Engineer: The target is the antibiotic biosynthesis monooxygenase of Cupriavidus sp. SK-4.

Target sequence: MGVNAMPGSGTVIMTTDLRIKENEEQAAIGILDALAASSRAEQGCVSYCYYRAKGDKATYFLLEKWEDKAAFARHRESAHLRSGLDALAALWELPPAFKAWIEA

Starting nanobody: QVQLVESGGGLVQAGGSLRLSCAASGSVSSILAVGWYRQAPGKERELVAAIDFVLGNTYYADSVKGRFTISRDNAKNTVYLQMNSLKPEDTAVYYCAAVTSRGGYAYWGQGTQVTVSS

The two are predicted to dock like this:
């Protein structure tokens, strides 16, 4: 029996903490909606979601999952990610904080 | 706890260059991103450049693109801001800030003055 599969070992799980400038929240939501829609359409995107902290209009959390490193690499090189990041950068209060995860 | 100390500021003629340093100490392994900010008198503080430590992405304000470069030296726990082609409007106090794995919180340095004379 060949053991080629470490199913969790190839999956990319990434989270992002975002802090948006006061009064820029609606602009940020518009950008995040477009970015999420385009990202979900990519081959190899398992999920792409974002959330707002309860009781805090300025704090957002992104959770994205990709089938493998190749899918994530294509995402990182995509025009829609570049455009989304450029647009969001004008709206950040703090730089985004990324974190990589593995399944427990 | 993370402590940040900025250095490298000073007086320079327009067209000149400066390199700012942001030296980190304490719980440095918890740092996920560093940003350089600047604040001119009477103006709000603005993000100038940032680097994330996880993916290696860099970000620049439109006003400094092509002129400023942010970089990182992991061995020295230091983030640099190389500022070329300086203009009088770049005059400000420059601060670095670190975002850590605690989430939702940033540590700030004391600032370093940059003055660009015409």
């Amino acid at each position: 029996m060949g053991v080629n599969a470490m199913p969790g070992s190839g999956t990319v799980i990434m989270t992002t903490d975002l802090r948006i400038k006061e009064n820029e929240e609606q602009a940020a939501i518009g950008i995040l909606d477009a970015l999420a829609a385009s990202s979900r359409a990519e081959q190899g995107c398992v999920s792409y979601c974002y959330y707002r902290a309860k009781g805090d209009k300025a704090t957002y959390f992104l959770l994205e999952k990709w089938e493998d490193k190749a899918a994530f690499a294509r995402h990182r090189e995509s025009a829609h990610l570049r455009s989304g990041l450029d647009a969001l950068a004008a709206l950040w209060e703090l730089p985004p904080a990324f974190k990589a995860w593995i399944e427990a | 706890q993370v402590q940040l100390v900025e250095s490298g500021g000073g007086l320079v003629q327009a067209g000149g260059s400066l390199r700012l340093s942001c030296a980190a100490s304490g719980s440095v392994s918890s740092i996920l991103a560093v940003g350089w900010y600047r604040q001119a008198p009477g103006k709000e503080r603005e993000l100038v450049a940032a680097i994330d430590f996880v993916l290696g992405n860099t970000y620049y304000a439109d006003s400094v693109k092509g002129r400023f470069t942010i970089s990182r030296d992991n061995a020295k726990n230091t983030v640099y801001l190389q500022m070329n082609s300086l203009k009088p409007e770049d005059t400000a106090v420059y601060y670095c800030a670190a975002v850590t794995s605690r989430g939702g919180y940033a540590y700030w340095g004391q600032g370093t003055q940059v003055t660009v004379s015409s």

Analyst: Every structure and outcome here is computed; none of these binders has been made or measured.

Engineer: With each chain numbered sequentially, the first step puts serine in place of the binder's Leu32, a CDR1 residue resting against target Ala97. What happens?

Analyst: It ranks far higher and becomes the running best. Ser32 only grazes target Ala97 and Phe98, so added contact doesn't explain the gain. The site may prefer a polar residue.

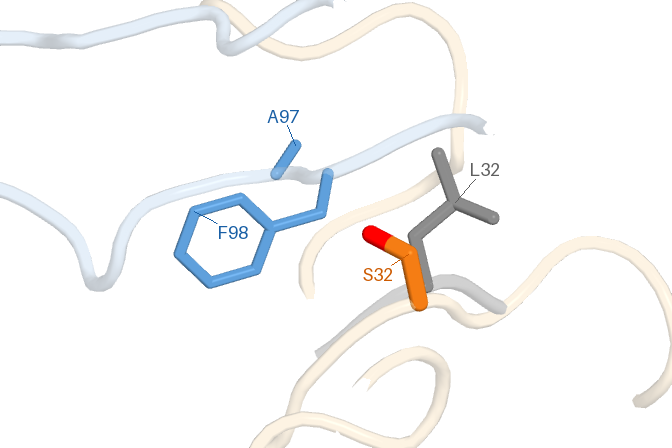
Serine (orange) in place of Leu32 (gray), with target Ala97 and Phe98 (blue). These views use one predicted model apiece and draw its polar contacts as dashes; a bond that most other predictions lack is treated as absent in the text.

Engineer: What about glutamate in place of Asp52 in CDR2 and isoleucine in place of Ala106 in CDR3? The originals touch target Phe98 and Leu94, respectively.

Analyst: That is a large predicted loss. No reliable pose emerges; either larger side chain might crowd the interface.

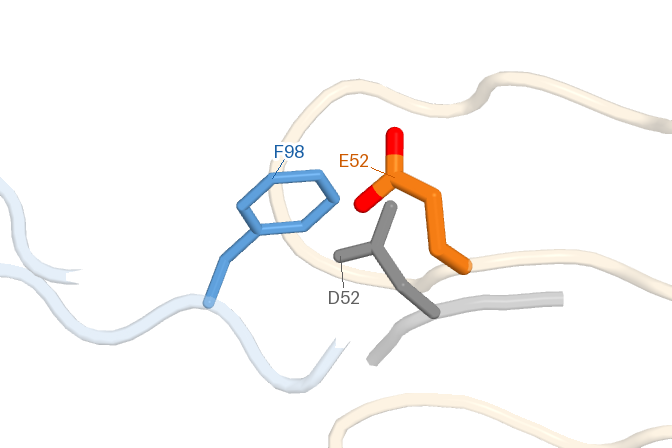
Glutamate in place of Asp52, with target Phe98.

Engineer: In CDR2, Ala50 meets target Pro95 and Val54 meets target Phe98. Suppose we put isoleucine in place of each?

Analyst: The pair ranks far lower. The binder can't be placed confidently, perhaps because one or both sites lack room.

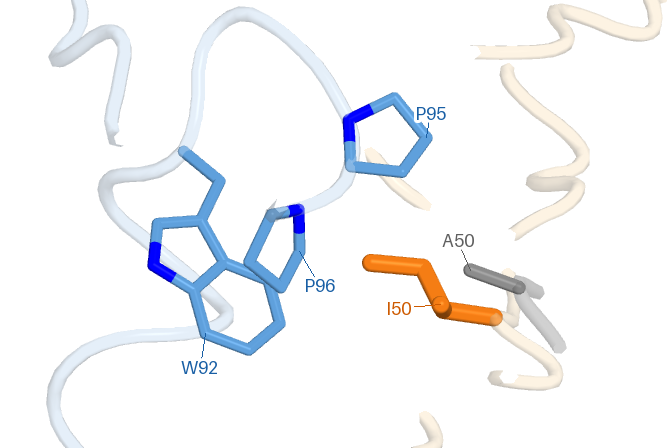
Isoleucine in place of Ala50, with target Trp92, Pro95 and Pro96.

Engineer: And leucine in place of Val99 with phenylalanine in place of Ala106? These CDR3 residues lie against target Pro95 and Leu94.

Analyst: The predicted effect is strongly negative, and the pose is uncertain. This nonpolar target loop may fit compact partners better.

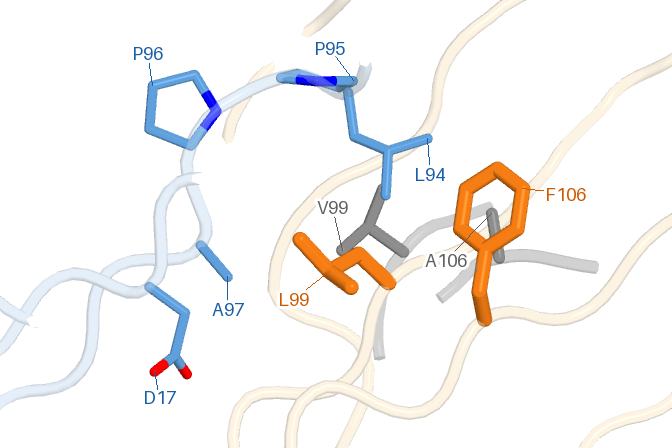
Leucine in place of Val99 and phenylalanine in place of Ala106, with target Leu94 through Ala97.

Engineer: Next is tyrosine in place of Asn57 in CDR2 and asparagine in place of Gly104 in CDR3. Asn57 skims target Arg76 and Phe98; Gly104 skims target Arg19 and Leu94.

Analyst: Together they are predicted to improve binding, and both join the running best. Tyr57 settles against target Leu85, while Asn104 only brushes target Asp17, Leu18, Arg19, Thr59 and Leu94. The ring plausibly buries nonpolar helix surface, though this step doesn't separate the mutations.

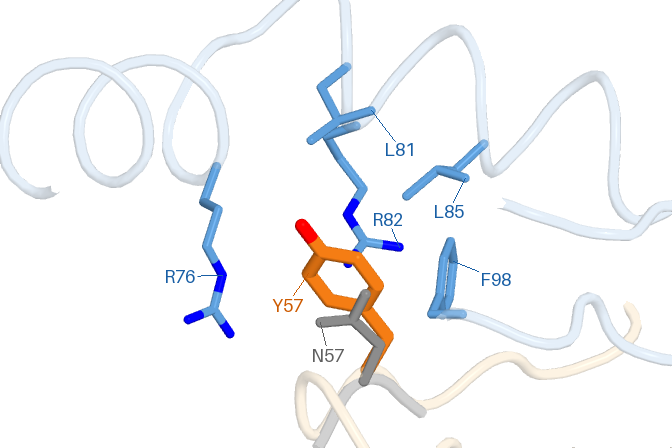
Tyrosine in place of Asn57, with target Arg76, Arg82, Leu85 and Phe98.

Engineer: Binder Ser32 and Asn104 make only those light contacts. What does leucine in place of each do?

Analyst: It ranks lower. Leu32 contacts target Ala97 and Lys99, and Leu104 contacts target Asp17 and Thr59. Binder Tyr59 also reaches target Pro96, and binder Ser101 gains a backbone hydrogen bond to target Lys99. Covering polar groups with leucine may cost more than the packing returns.

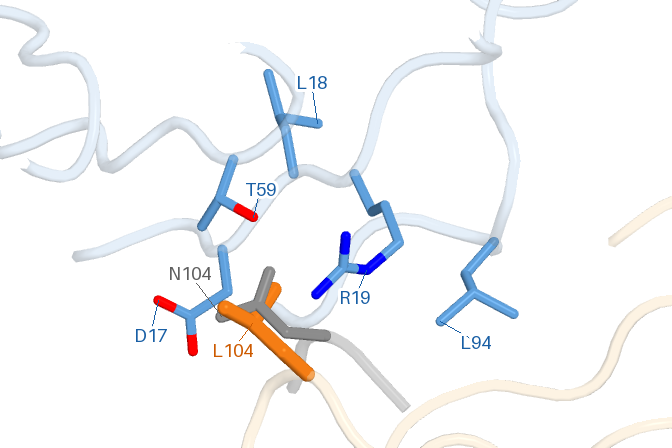
Leucine in place of Asn104, with target Asp17, Arg19 and Thr59.

Engineer: How about aspartate in place of Ser32, near target Ala97 and Phe98, plus arginine in place of Ala50, against target Pro95?

Analyst: That is predicted to be strongly deleterious. Asp32 grazes target Phe98 and Lys99. Arg50 keeps the Pro95 contact and hydrogen-bonds to target Pro96's backbone, but the binder shifts, possibly to fit it. Binder Val54 gains target Met14 and Lys99, while binder Tyr37 loses its hydrogen bond to target Glu93's backbone, and packing against target Arg76 and Trp92 is lost.

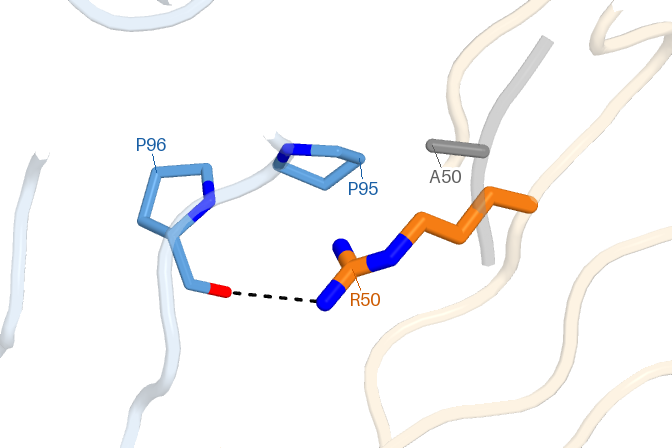
Arginine in place of Ala50, with target Pro95 and Pro96.

Engineer: In CDR3, Arg102 hardly reaches target Asp17. What comes of proline in its place?

Analyst: It is predicted to be neutral and isn't kept. Pro102 brushes target Asp17 and Lys99. Binder Gly103 and Asn104 gain hydrogen bonds to Asp17, without evident benefit.

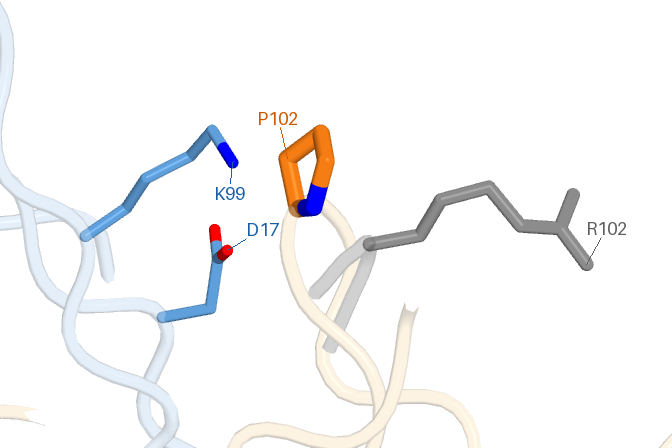
Proline in place of Arg102, with target Asp17 and Lys99.

Engineer: Consider methionine in place of Tyr57, which covers target Leu85, and lysine in place of neighboring Thr58, which has no consistent target contact.

Analyst: The ranking hardly moves, so the running best stands. Met57 touches target Leu85 and Phe98, while Lys58 finds no lasting partner. Methionine may supply similar hydrophobic cover.

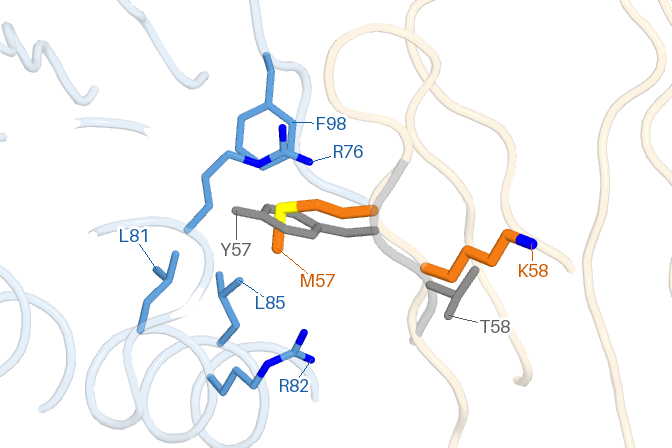
Methionine in place of Tyr57 and lysine in place of Thr58, with target Leu85 and Phe98.

Engineer: What if arginine goes in place of both Gly35, in CDR1 at the edge of target Pro95, and Tyr57, on target Leu85?

Analyst: The predicted loss is large, with no dependable pose. Long, charged side chains probably suit these nonpolar spots poorly, but either could be responsible.

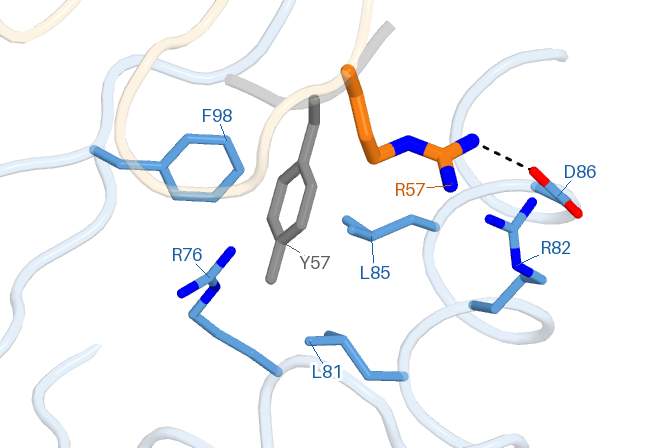
Arginine in place of Tyr57, with target Arg82, Leu85 and Asp86.

Engineer: Now take tyrosine in place of Asp52 and serine in place of Val54. Both originals lean on target Phe98.

Analyst: This is predicted to impair binding severely. Without a trustworthy pose, crowding at 52 and lost hydrophobic contact at 54 are only guesses.

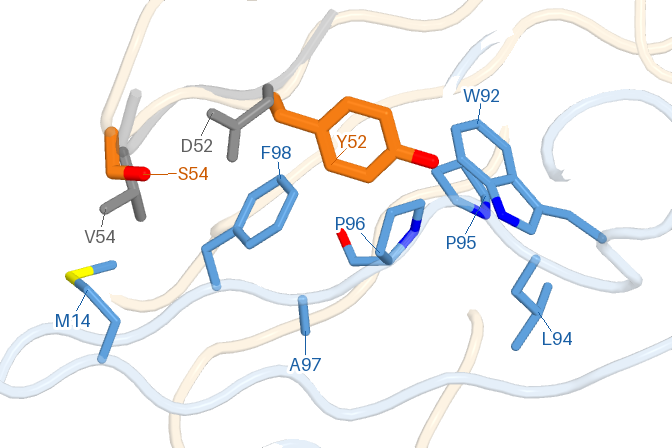
Tyrosine in place of Asp52 and serine in place of Val54, overlaid on the earlier pose, with target Met14 and Phe98.

Engineer: How does histidine fare in place of Ser32, with its faint contact to target Ala97 and Phe98?

Analyst: It ranks about the same, so serine stays. His32 lies against target Ala97 and Lys99 and hydrogen-bonds to Phe98's backbone. That suggests leucine's drawback is its hydrophobicity or shape more than its size.

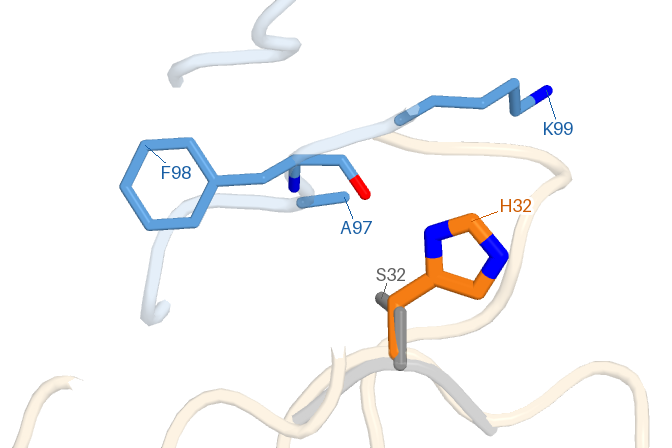
Histidine in place of Ser32, with target Ala97, Phe98 and Lys99.

Engineer: And leucine alone in place of Val99, which sits on target Pro95?

Analyst: The predicted effect is sharply negative. Leu99 trades Pro95 for target Leu94, Pro96 and Ala97. The shorter valine apparently fits the proline ring better.

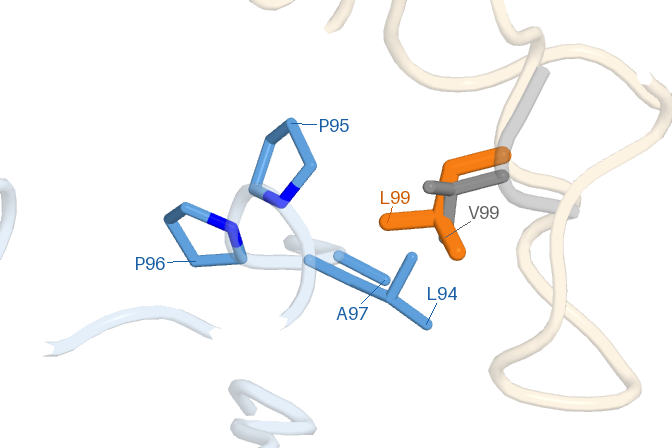
Leucine in place of Val99, with target Leu94 through Ala97.

Engineer: What about glycine in place of Asp52 and glutamate in place of Tyr59? These CDR2 residues contact target Phe98 and Trp92, respectively.

Analyst: The design ranks far lower and has no clear pose. Removing a side chain and swapping a ring for a charge may strip packing from both target aromatics.

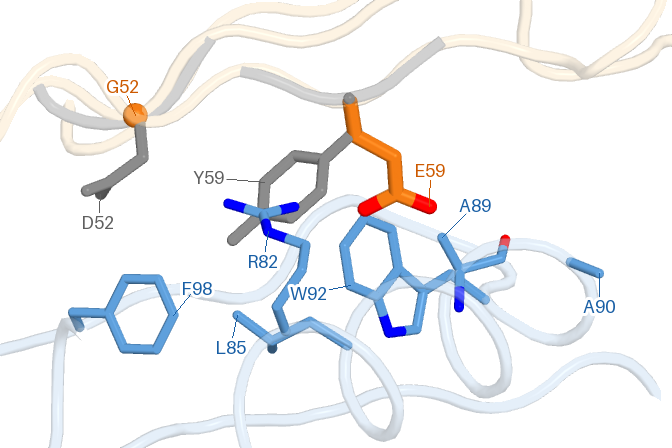
Glycine in place of Asp52 and glutamate in place of Tyr59, overlaid on the earlier pose, with target Ala89, Trp92 and Phe98.

Engineer: Suppose proline in place of Arg102 comes with glycine in place of Asn104? Both old residues graze target Asp17, and Asn104 also skims its surroundings.

Analyst: That is a predicted gain, and both enter the running best. Pro102 now rests against target Lys99 and Trp101, while Gly104 makes only light contact. Binder Gly103 forms a backbone hydrogen bond to target Asp17, and binder Ala33 and Tyr57 pick up target Pro95 and Arg82. Since proline alone is neutral, glycine's flexibility may let the loop seat it.

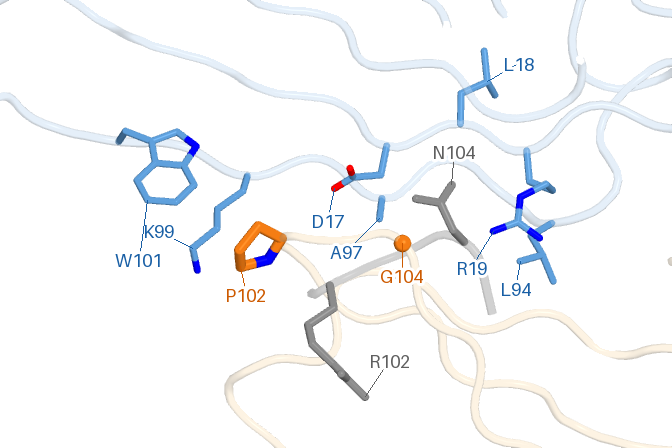
Proline in place of Arg102 and glycine in place of Asn104, with target Asp17, Lys99 and Trp101.

Engineer: Then what of leucine in place of Ser32, now against target Ala97, with threonine in place of Phe53, a CDR2 residue lacking stable target contact?

Analyst: They are predicted to be highly deleterious and are dropped. Leu32 still touches Ala97, and Thr53 finds no partner. Binder Leu55 gains target Met14, but binder Tyr57 loses a hydrogen bond to target Asp86, and binder Ser101 and Pro102 lose their packing against target Lys99 and Trp101, respectively. This fits leucine's earlier showing, though threonine may contribute.

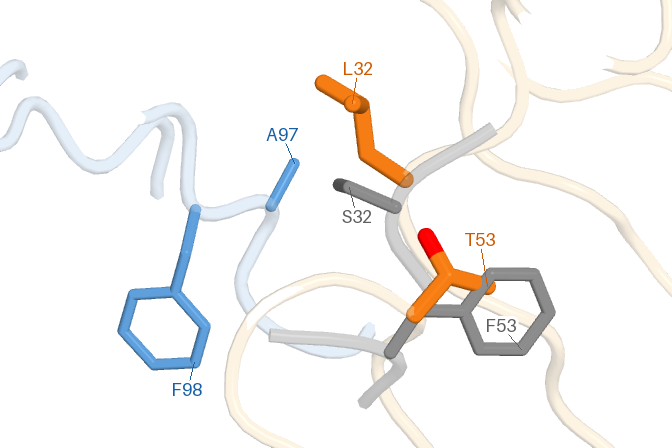
Leucine in place of Ser32 and threonine in place of Phe53, with target Ala97 and Phe98.

Engineer: Which design is best overall?

Analyst: The one carrying Ser32, Tyr57 and Pro102, with the original Gly104 restored. It ranks far higher than the start, and its interface is confidently predicted.

Final sequence: QVQLVESGGGLVQAGGSLRLSCAASGSVSSISAVGWYRQAPGKERELVAAIDFVLGYTYYADSVKGRFTISRDNAKNTVYLQMNSLKPEDTAVYYCAAVTSPGGYAYWGQGTQVTVSS

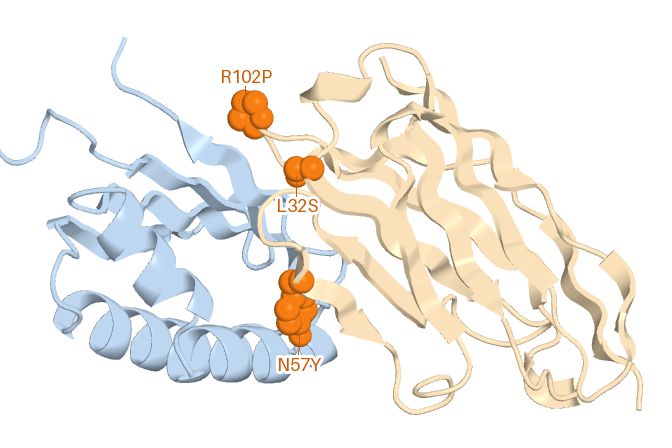
The final complex, with the target pale blue, the binder pale orange and the changed side chains as orange spheres.

Engineer: What does this target want from a binder?

Analyst: The predictions favor a close fit along target Glu93 through Phe98. Compact binder residues supply most of it: Ala106 on Leu94; Ala33, Ala50 and Val99 on Pro95; and Asp52 and Val54 on Phe98. Framework Tyr37 adds a hydrogen bond to Glu93's backbone.

Against the target helices, they favor larger hydrophobic or aromatic binder residues: Leu55 on Phe72 and Arg76, Tyr57 on Arg82 and Leu85, and Tyr59 on Ala89 and nearby Trp92. Methionine appears tolerable at 57. They also favor polar serine or histidine at binder position 32, and Pro102 paired with Gly104 to reach target Lys99 and Trp101.

They argue against leucine at binder positions 32 and 99. Paired mutations also caution against enlarging 50, 52 or 106, or adding charge at 35, 57 or 59. Extra contacts alone don't ensure better predicted binding.